The surface that this nanobody covered on its target, an ImmA/IrrE family metallo-endopeptidase from Weissella, was made of helices, a short stretch of strand and a loop bearing exposed methionine and tryptophan side chains. All structures and binding effects described here were predicted by computation, and none was measured.

Target sequence: MNETLIVGGTPYEVIEVEVIDNDPMIWGQTVYEKHQLLIKQGLDDVRKRQTIIHELLHAIFFESGYAEHEEEMVNRLGITLSAIKLVKENDTPETGMSDSELISFGF

Starting nanobody: QVQLQESGGGTVQPGGSLKLSCSAAPESTEGIIFMGWFRQAPGQEREFVAGIESSDGITYYADSVKGRFTISRDNAMNAVYLQMNSVKAEDTAVYYCAAMLGGWRPSSVASYDYWGQGTQVTVSS

This is the structural model for those sequences.
């Protein structure tokens, strides 16, 4: 199943693979020259979403002109982004961020 | 905010066994997706030893410890253990417990958000 994320006008393909760089301890990787976000197969839904957000942030930094950026910063921002909630007046806060919420904000 | 405390370090003879424990404050395990053990010998960088996923309990090991060390966990990731068997002199290090809220690579220190203070393991005859 291939999904595409348009990052600053550039299409990035989200590709699930059995193993990344022959290292089963890599859950995700951004391949800038191919515009690919590689995601390891077998991750549960929560870990997969967080991993995709982490790799997406690499692409966002790159497409925004920050080709060099720190992994620690990407990790911390990814955790915060994963927890963003849209809180509507008189509603109970929803958990996490979803593709639907990003689309609602006009992304 | 997660606070991690290691215990169980000490001196052990080559070929012997030792069990390390890492506990998180009971209220603070929410959101942890992965717990890992790292070690650091004098003059070296921290290196990954073993890790375990919160949800399905899948384990990961560095090649240098496969078959000798076993990682396990208890009660919704409130505690993780590292059973060290057939220890060697090269296992001498400070062992650190670490917790991941979100990350992409369990062997990378940058994937971990919380760290314990470390516990010394010394393998000597």
């Amino acid at each position: 199943m291939n999904e595409t994320l348009i990052v600053g006008g550039t299409p990035y393909e989200v590709i699930e693979v059995e193993v990344i760089d022959n290292d089963p301890m890599i859950w995700g990787q951004t391949v800038y020259e191919k515009h690919q976000l590689l995601i390891k197969q077998g991750l549960d839904d929560v870990r997969k979403r967080q991993t995709i957000i982490h790799e997406l942030l690499h692409a966002i930094f790159f497409e925004s002109g920050y080709a060099e950026h720190e992994e620690e910063m990407v990790n911390r921002l990814g955790i915060t982004l994963s927890a963003i909630k849209l809180v509507k007046e008189n509603d109970t806060p929803e958990t996490g961020m979803s593709d639907s919420e990003l689309i609602s904000f006009g992304f | 905010q997660v606070q991690l405390q290691e215990s169980g370090g000490g001196t052990v003879q080559p070929g012997g066994s030792l069990k390390l424990s890492c506990s998180a404050a009971p209220e603070s395990t929410e959101g942890i997706i992965f717990m890992g053990w790292f070690r650091q010998a004098p003059g070296q960088e921290r290196e990954f030893v073993a890790g375990i996923e919160s949800s399905d309990g899948i384990t990961y090991y560095a090649d240098s410890v496969k078959g000798r060390f076993t990682i396990s966990r208890d009660n919704a990731m409130n505690a993780v253990y590292l059973q060290m068997n057939s220890v060697k002199a090269e296992d001498t290090a400070v062992y650190y417990c670490a917790a991941m809220l979100g990350g992409w690579r369990p062997s990378s220190v940058a994937s971990y958000d919380y760290w314990g203070q470390g516990t010394q393991v010394t393998v000597s005859s």

Residues are numbered sequentially along each chain, not by an antibody scheme. At the start, the nanobody's CDR3 reached from the target's loop (Asp23 to Trp27) to its helical residues His54, Glu71, Asn75 and Ile79, while CDR1 and CDR2 met the target's Trp27 and Arg47. Each mutant was made from, and compared with, the parent, meaning the leading design at that point.

The first mutant had glutamate in place of Tyr112 in CDR3, and its predicted affinity was lower. The tyrosine had made no lasting contact with the target, and the mutant could not be placed reliably, so contacts offered no explanation. Added negative charge near the target's Glu72 may have been unfavorable.

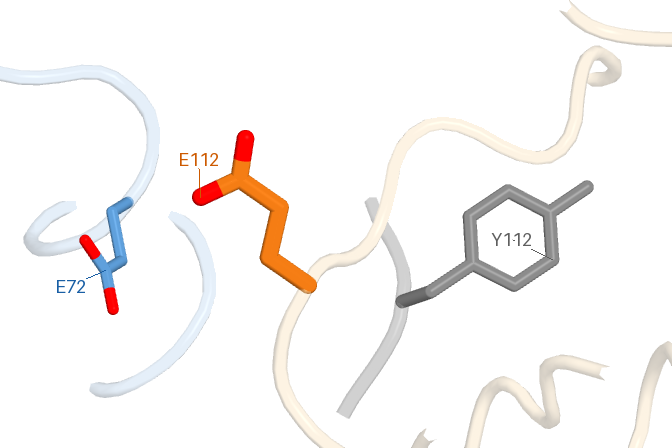
Glutamate in place of Tyr112, overlaid on the parent's pose near the target's Glu72, with the old side chain gray, the new one orange and target residues blue. Throughout, dashed lines are the polar contacts of just the one model drawn; the description keeps to bonds found in a majority of the models.

Tyrosine in place of Phe34 in CDR1 lowered predicted affinity. The phenylalanine had rested against the target's Trp27, whereas the mutant's binding position was uncertain. Tyrosine adds only a hydroxyl group, which suggested little room for extra length or polarity beside that ring.

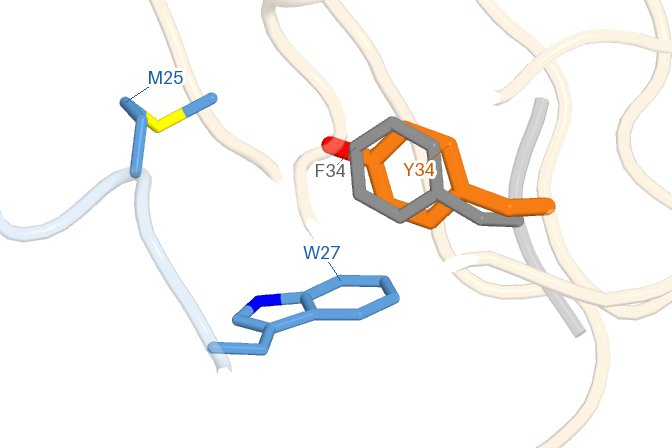
Tyrosine in place of Phe34, with the target's Met25 and Trp27.

Combining tyrosine in place of Phe34 with serine in place of Gly103 in CDR3 also gave lower predicted affinity. The glycine had only grazed the target's Trp27, Thr51 and Asn75, and no dependable model of the mutant complex emerged. Since the tyrosine was unfavorable alone, the serine's own effect remained unknown.

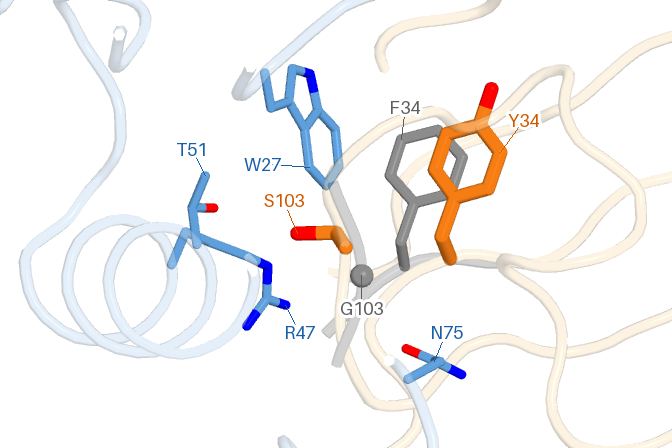
Tyrosine in place of Phe34 and serine in place of Gly103, with the target's Trp27, Arg47, Thr51 and Asn75.

With lysine in place of Arg105 and threonine in place of Ser107, both in CDR3, predicted affinity was essentially unchanged, and the parent was kept. Lysine preserved the contact with the target's Ile26 but not the salt bridge to Asp23, while threonine touched the target's Met25 as serine had. The nanobody's Tyr60 also lost its hydrogen bond to the target's Trp27, and its Trp104 lost contact with the target's Asn75. These interactions therefore seemed dispensable.

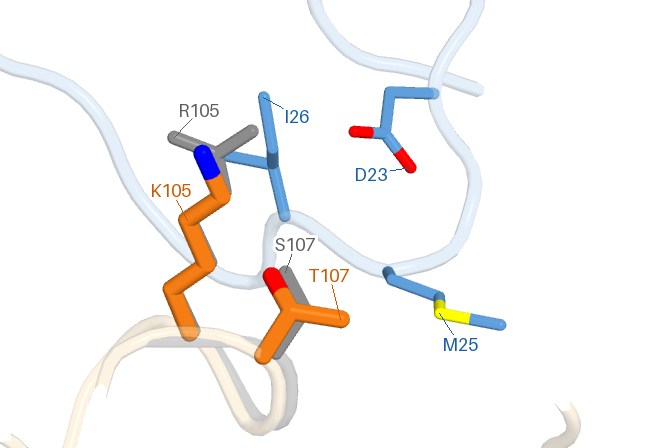
Lysine in place of Arg105 and threonine in place of Ser107, with the target's Asp23, Met25 and Ile26.

Predicted affinity was lower for a CDR3 mutant with threonine in place of Leu101 and valine in place of Gly102. The leucine had lain against the target's Ile79, and the glycine backbone had hydrogen-bonded to the target's Asn75. The mutant had no trustworthy pose. A branched valine could have restricted a backbone that needed glycine's flexibility, although this pair did not isolate that effect.

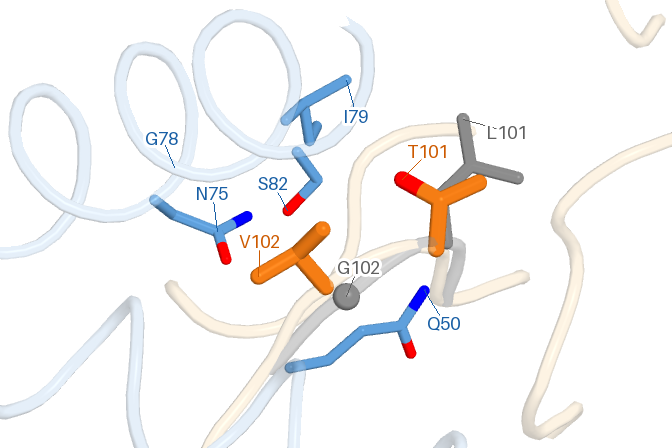
Threonine in place of Leu101 and valine in place of Gly102, with the target's Gln50, Asn75, Gly78 and Ile79.

Serine in place of Ile33 in CDR1, together with threonine in place of Leu101, left predicted affinity about level, and the parent stayed. Nonpolar contacts with the target's Arg47 and Ile79 gave way to hydrogen bonds, from Ser33 to the target's Arg47 and from the Thr101 backbone to its Gln50. The nanobody's Gly102 switched its backbone bond from the target's Asn75 to Arg47, Gly103 took over Asn75, and contacts with the target's Asp23 and Met25 were lost. Tolerance of threonine here made valine the likelier cause of the preceding decline.

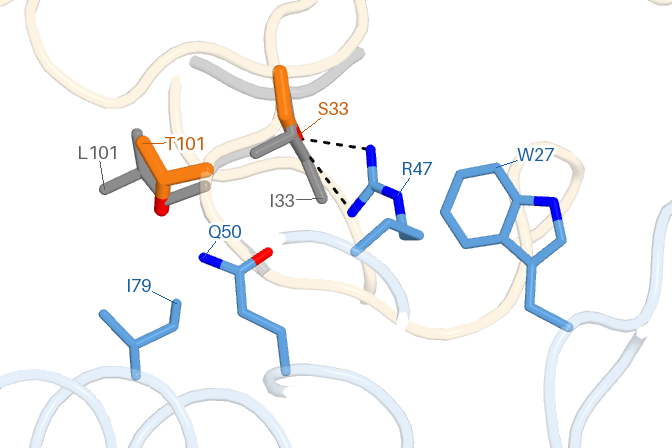
Serine in place of Ile33 and threonine in place of Leu101, with the target's Trp27, Arg47, Gln50 and Ile79.

Glutamine in place of Asp113 in CDR3 gave much higher predicted affinity, and this mutant became the parent. Aspartate had only brushed the target's Asn75 and Ile79, whereas glutamine settled against Ile79. The nanobody's Ala110 gained contact with the target's Glu72, although the Tyr60 hydrogen bond and the Ser107 contact at the target's loop faded. A longer, neutral side chain plausibly suited the nonpolar isoleucine better, and it removed a negative charge near an acidic helix.

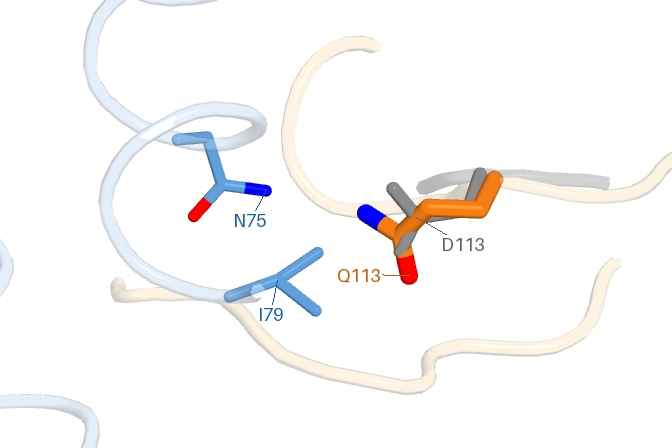
Glutamine in place of Asp113, with the target's Asn75 and Ile79.

Glutamine in place of Gly102 with isoleucine in place of Trp104, both in CDR3, gave much lower predicted affinity. Gln102 pressed against the target's Asn75, Gly78 and Ile79 but lost the backbone bond to Asn75. The tryptophan had spanned the target's His54, Glu71 and Asn75 while pairing its backbone with Trp27 and Gly28. Isoleucine reached only Thr51 and His54 and kept only the Trp27 pairing. Either substitution could have been responsible.

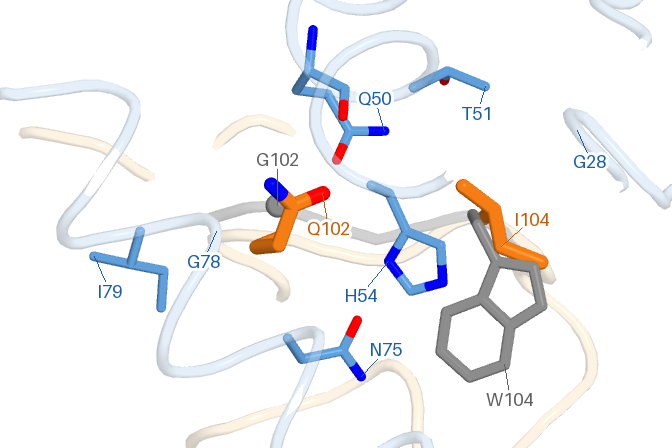
Glutamine in place of Gly102 and isoleucine in place of Trp104, with the target's Gly28, Thr51, His54, Asn75 and Ile79.

Tryptophan in place of Ile33 resulted in lower predicted affinity. The larger side chain kept the contact with the target's Arg47 and added one with its Trp27, so the contacts alone did not account for the decline.

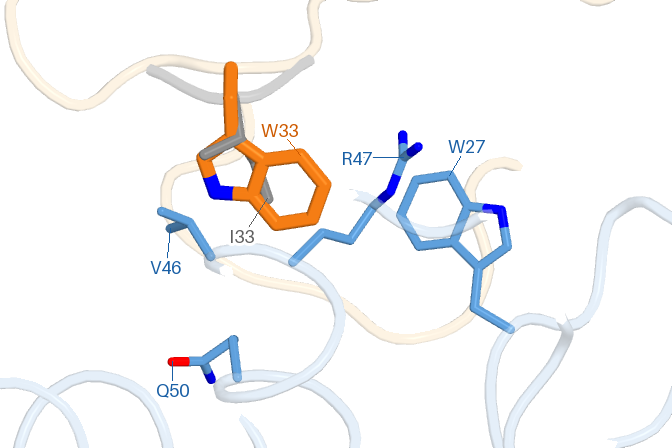
Tryptophan in place of Ile33, with the target's Trp27, Val46, Arg47 and Gln50.

With methionine in place of Gly102, predicted affinity fell steeply. The backbone bond to the target's Asn75 survived, and the new side chain touched the target's Gln50, Ile53, His54, Gly78 and Ile79. Extra contact evidently did not ensure a better fit. This lone substitution, consistent with the valine and glutamine mutants, suggested that the position needed glycine's small size or backbone freedom.

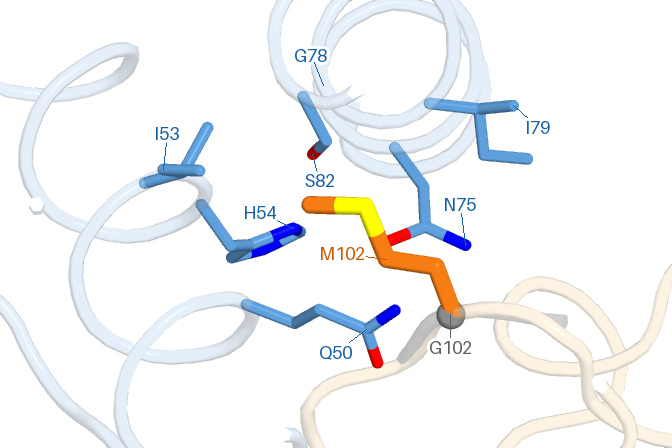
Methionine in place of Gly102, with the target's Gln50, Ile53, His54, Asn75, Gly78 and Ile79.

Predicted affinity was higher with valine in place of Pro106 and aspartate in place of Ser107, and this CDR3 mutant became the parent. Valine kept proline's contacts with the target's Met25 and Trp27 and added a backbone-to-backbone hydrogen bond with Met25, perhaps using the amide hydrogen that proline lacks. Aspartate lay against Met25 more firmly than serine had, despite the nearby like charge of the target's Asp23. The nanobody's Tyr60 also regained its bond to the target's Trp27. The gain could be credited only to the pair.

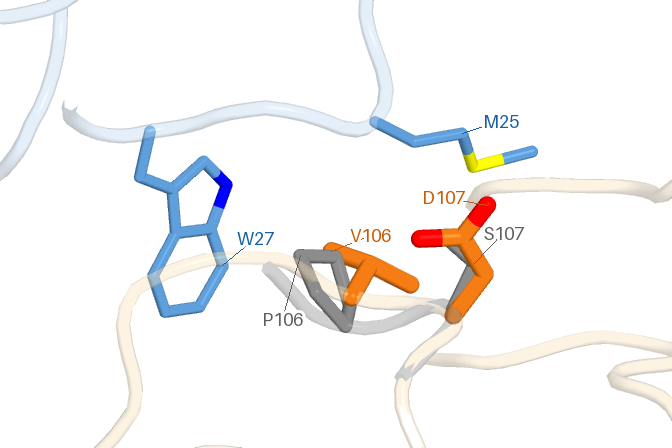
Valine in place of Pro106 and aspartate in place of Ser107, with the target's Met25 and Trp27.

Methionine in place of Glu53 in CDR2 made little difference to predicted affinity and was not carried forward. The salt bridge to the target's Arg47 disappeared, but methionine still lay along that arginine and also reached the target's Trp27. Nonpolar contact apparently compensated for the lost charge pair.

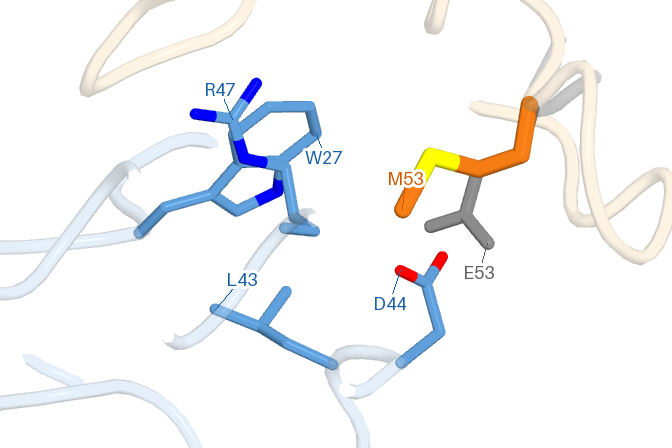
Methionine in place of Glu53, with the target's Trp27, Leu43, Asp44 and Arg47.

Tryptophan in place of Ile33, this time with isoleucine in place of Phe34, gave higher predicted affinity and a new parent. Trp33 met the target's Trp27, Arg47 and now Gln50, while Ile34 maintained the contact with Trp27. The nanobody's Ala110 gained the target's Glu71, though its Ser55 and Tyr60 lost hydrogen bonds and its Glu53 kept only the salt bridge to the target's Arg47. A smaller neighbor may have made room for the tryptophan that had been unfavorable alone. However, isoleucine was never tested separately, and the parent had changed in between.

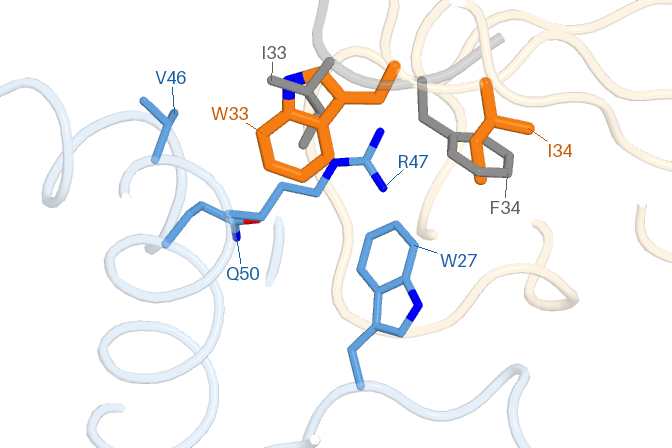
Tryptophan in place of Ile33 and isoleucine in place of Phe34, with the target's Trp27, Val46, Arg47 and Gln50.

A CDR3 mutant carrying threonine in place of Trp104 and valine in place of Ala110 had lower predicted affinity. Like isoleucine before it, threonine touched the target's Thr51 and His54 but gave up Glu71, Asn75 and the backbone bond to Gly28. Val110 retained the target's Glu72 and the backbone bond to Asn75, but lost Glu71. The recurring pattern pointed to a need for tryptophan's broad ring, without isolating it.

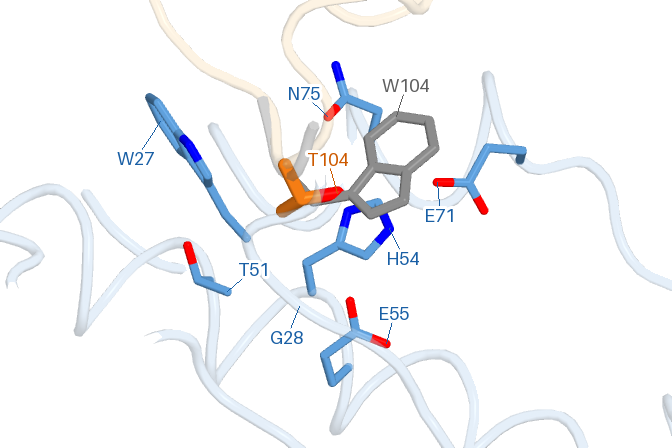
Threonine in place of Trp104, with the target's Trp27, Gly28, Thr51, His54, Glu71 and Asn75.

Serine in place of Gly103 with lysine in place of Asp107 brought a large drop in predicted affinity. In the parent, the glycine backbone bonded to the target's Gln50, and the aspartate lay against its Met25. Lysine might have been expected to suit the target's nearby Asp23, but the mutant could not be positioned with confidence, leaving the cause unresolved.

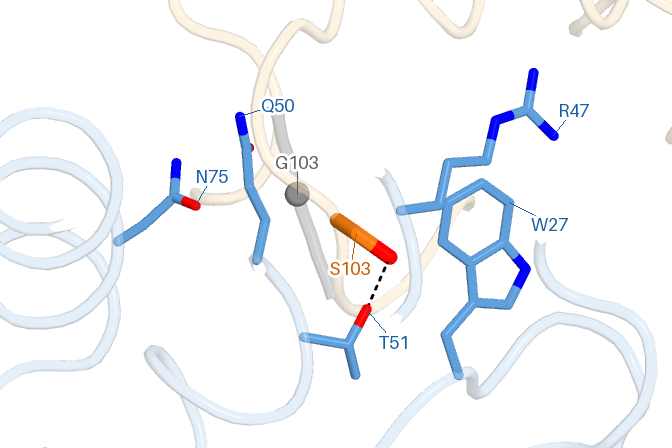
Serine in place of Gly103, with the target's Trp27, Arg47, Gln50, Thr51 and Asn75.

Predicted affinity was far lower with isoleucine in place of Gly102 and leucine in place of Gly103. The glycines' backbone bonds to the target's Asn75 and Gln50 vanished. Ile102 instead contacted the target's Gln50, Gly78 and Ile79, while Leu103 met its Trp27 and made a backbone bond to Thr51. The nanobody's Trp33, Ile34 and Met100 all lost contact with the target's Trp27, suggesting that the added bulk had disrupted their cluster.

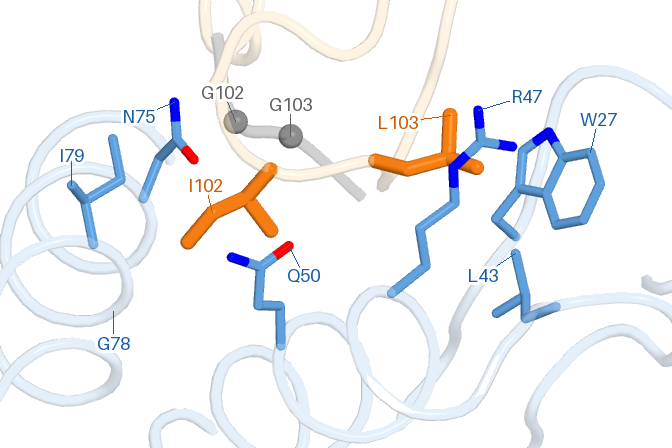
Isoleucine in place of Gly102 and leucine in place of Gly103, with the target's Trp27, Gln50, Asn75, Gly78 and Ile79.

The best design overall carried tryptophan in place of Ile33, isoleucine in place of Phe34, valine in place of Pro106, aspartate in place of Ser107 and glutamine in place of Asp113. Its predicted affinity was much higher than the starting nanobody's, and its interface was modelled with confidence.

Final nanobody: QVQLQESGGGTVQPGGSLKLSCSAAPESTEGIWIMGWFRQAPGQEREFVAGIESSDGITYYADSVKGRFTISRDNAMNAVYLQMNSVKAEDTAVYYCAAMLGGWRVDSVASYQYWGQGTQVTVSS

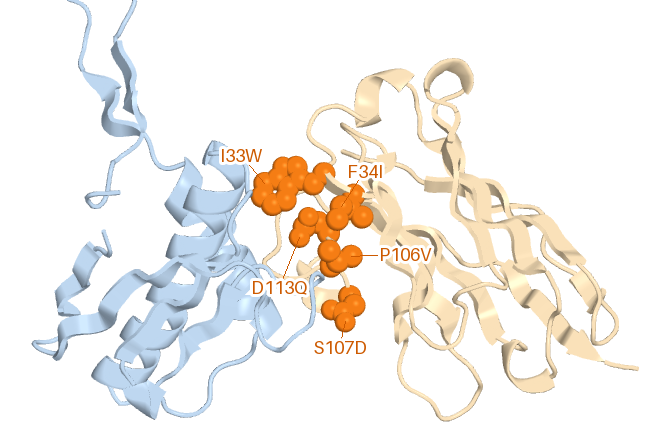
The final complex, with the target pale blue, the nanobody pale orange and the side chains that differ from the start as orange spheres.

Overall, the predictions favored a binder that surrounded the target's Met25 and Trp27 with nonpolar side chains, including nanobody Trp33 paired with the smaller Ile34, and supplied backbone hydrogen bonds along that edge from Trp104 and from Val106, which came with Asp107. Against the target's helices, they favored a broad aromatic ring at nanobody position 104 and glycines at 102 and 103, whose backbones bonded to the target's Asn75 and Gln50. Neutral glutamine was strongly preferred to aspartate at nanobody position 113, although its contact with the target's Ile79 was not evident in the final model. Salt bridges to the target's Asp23 and Arg47 appeared replaceable. The substitutions to avoid were any added side chain at nanobody position 102, tyrosine at 34, glutamate at 112 and tryptophan at 33 beside Phe34. Enlarging Gly103 or shrinking Trp104 also looked unfavorable, though both were tested only alongside other substitutions.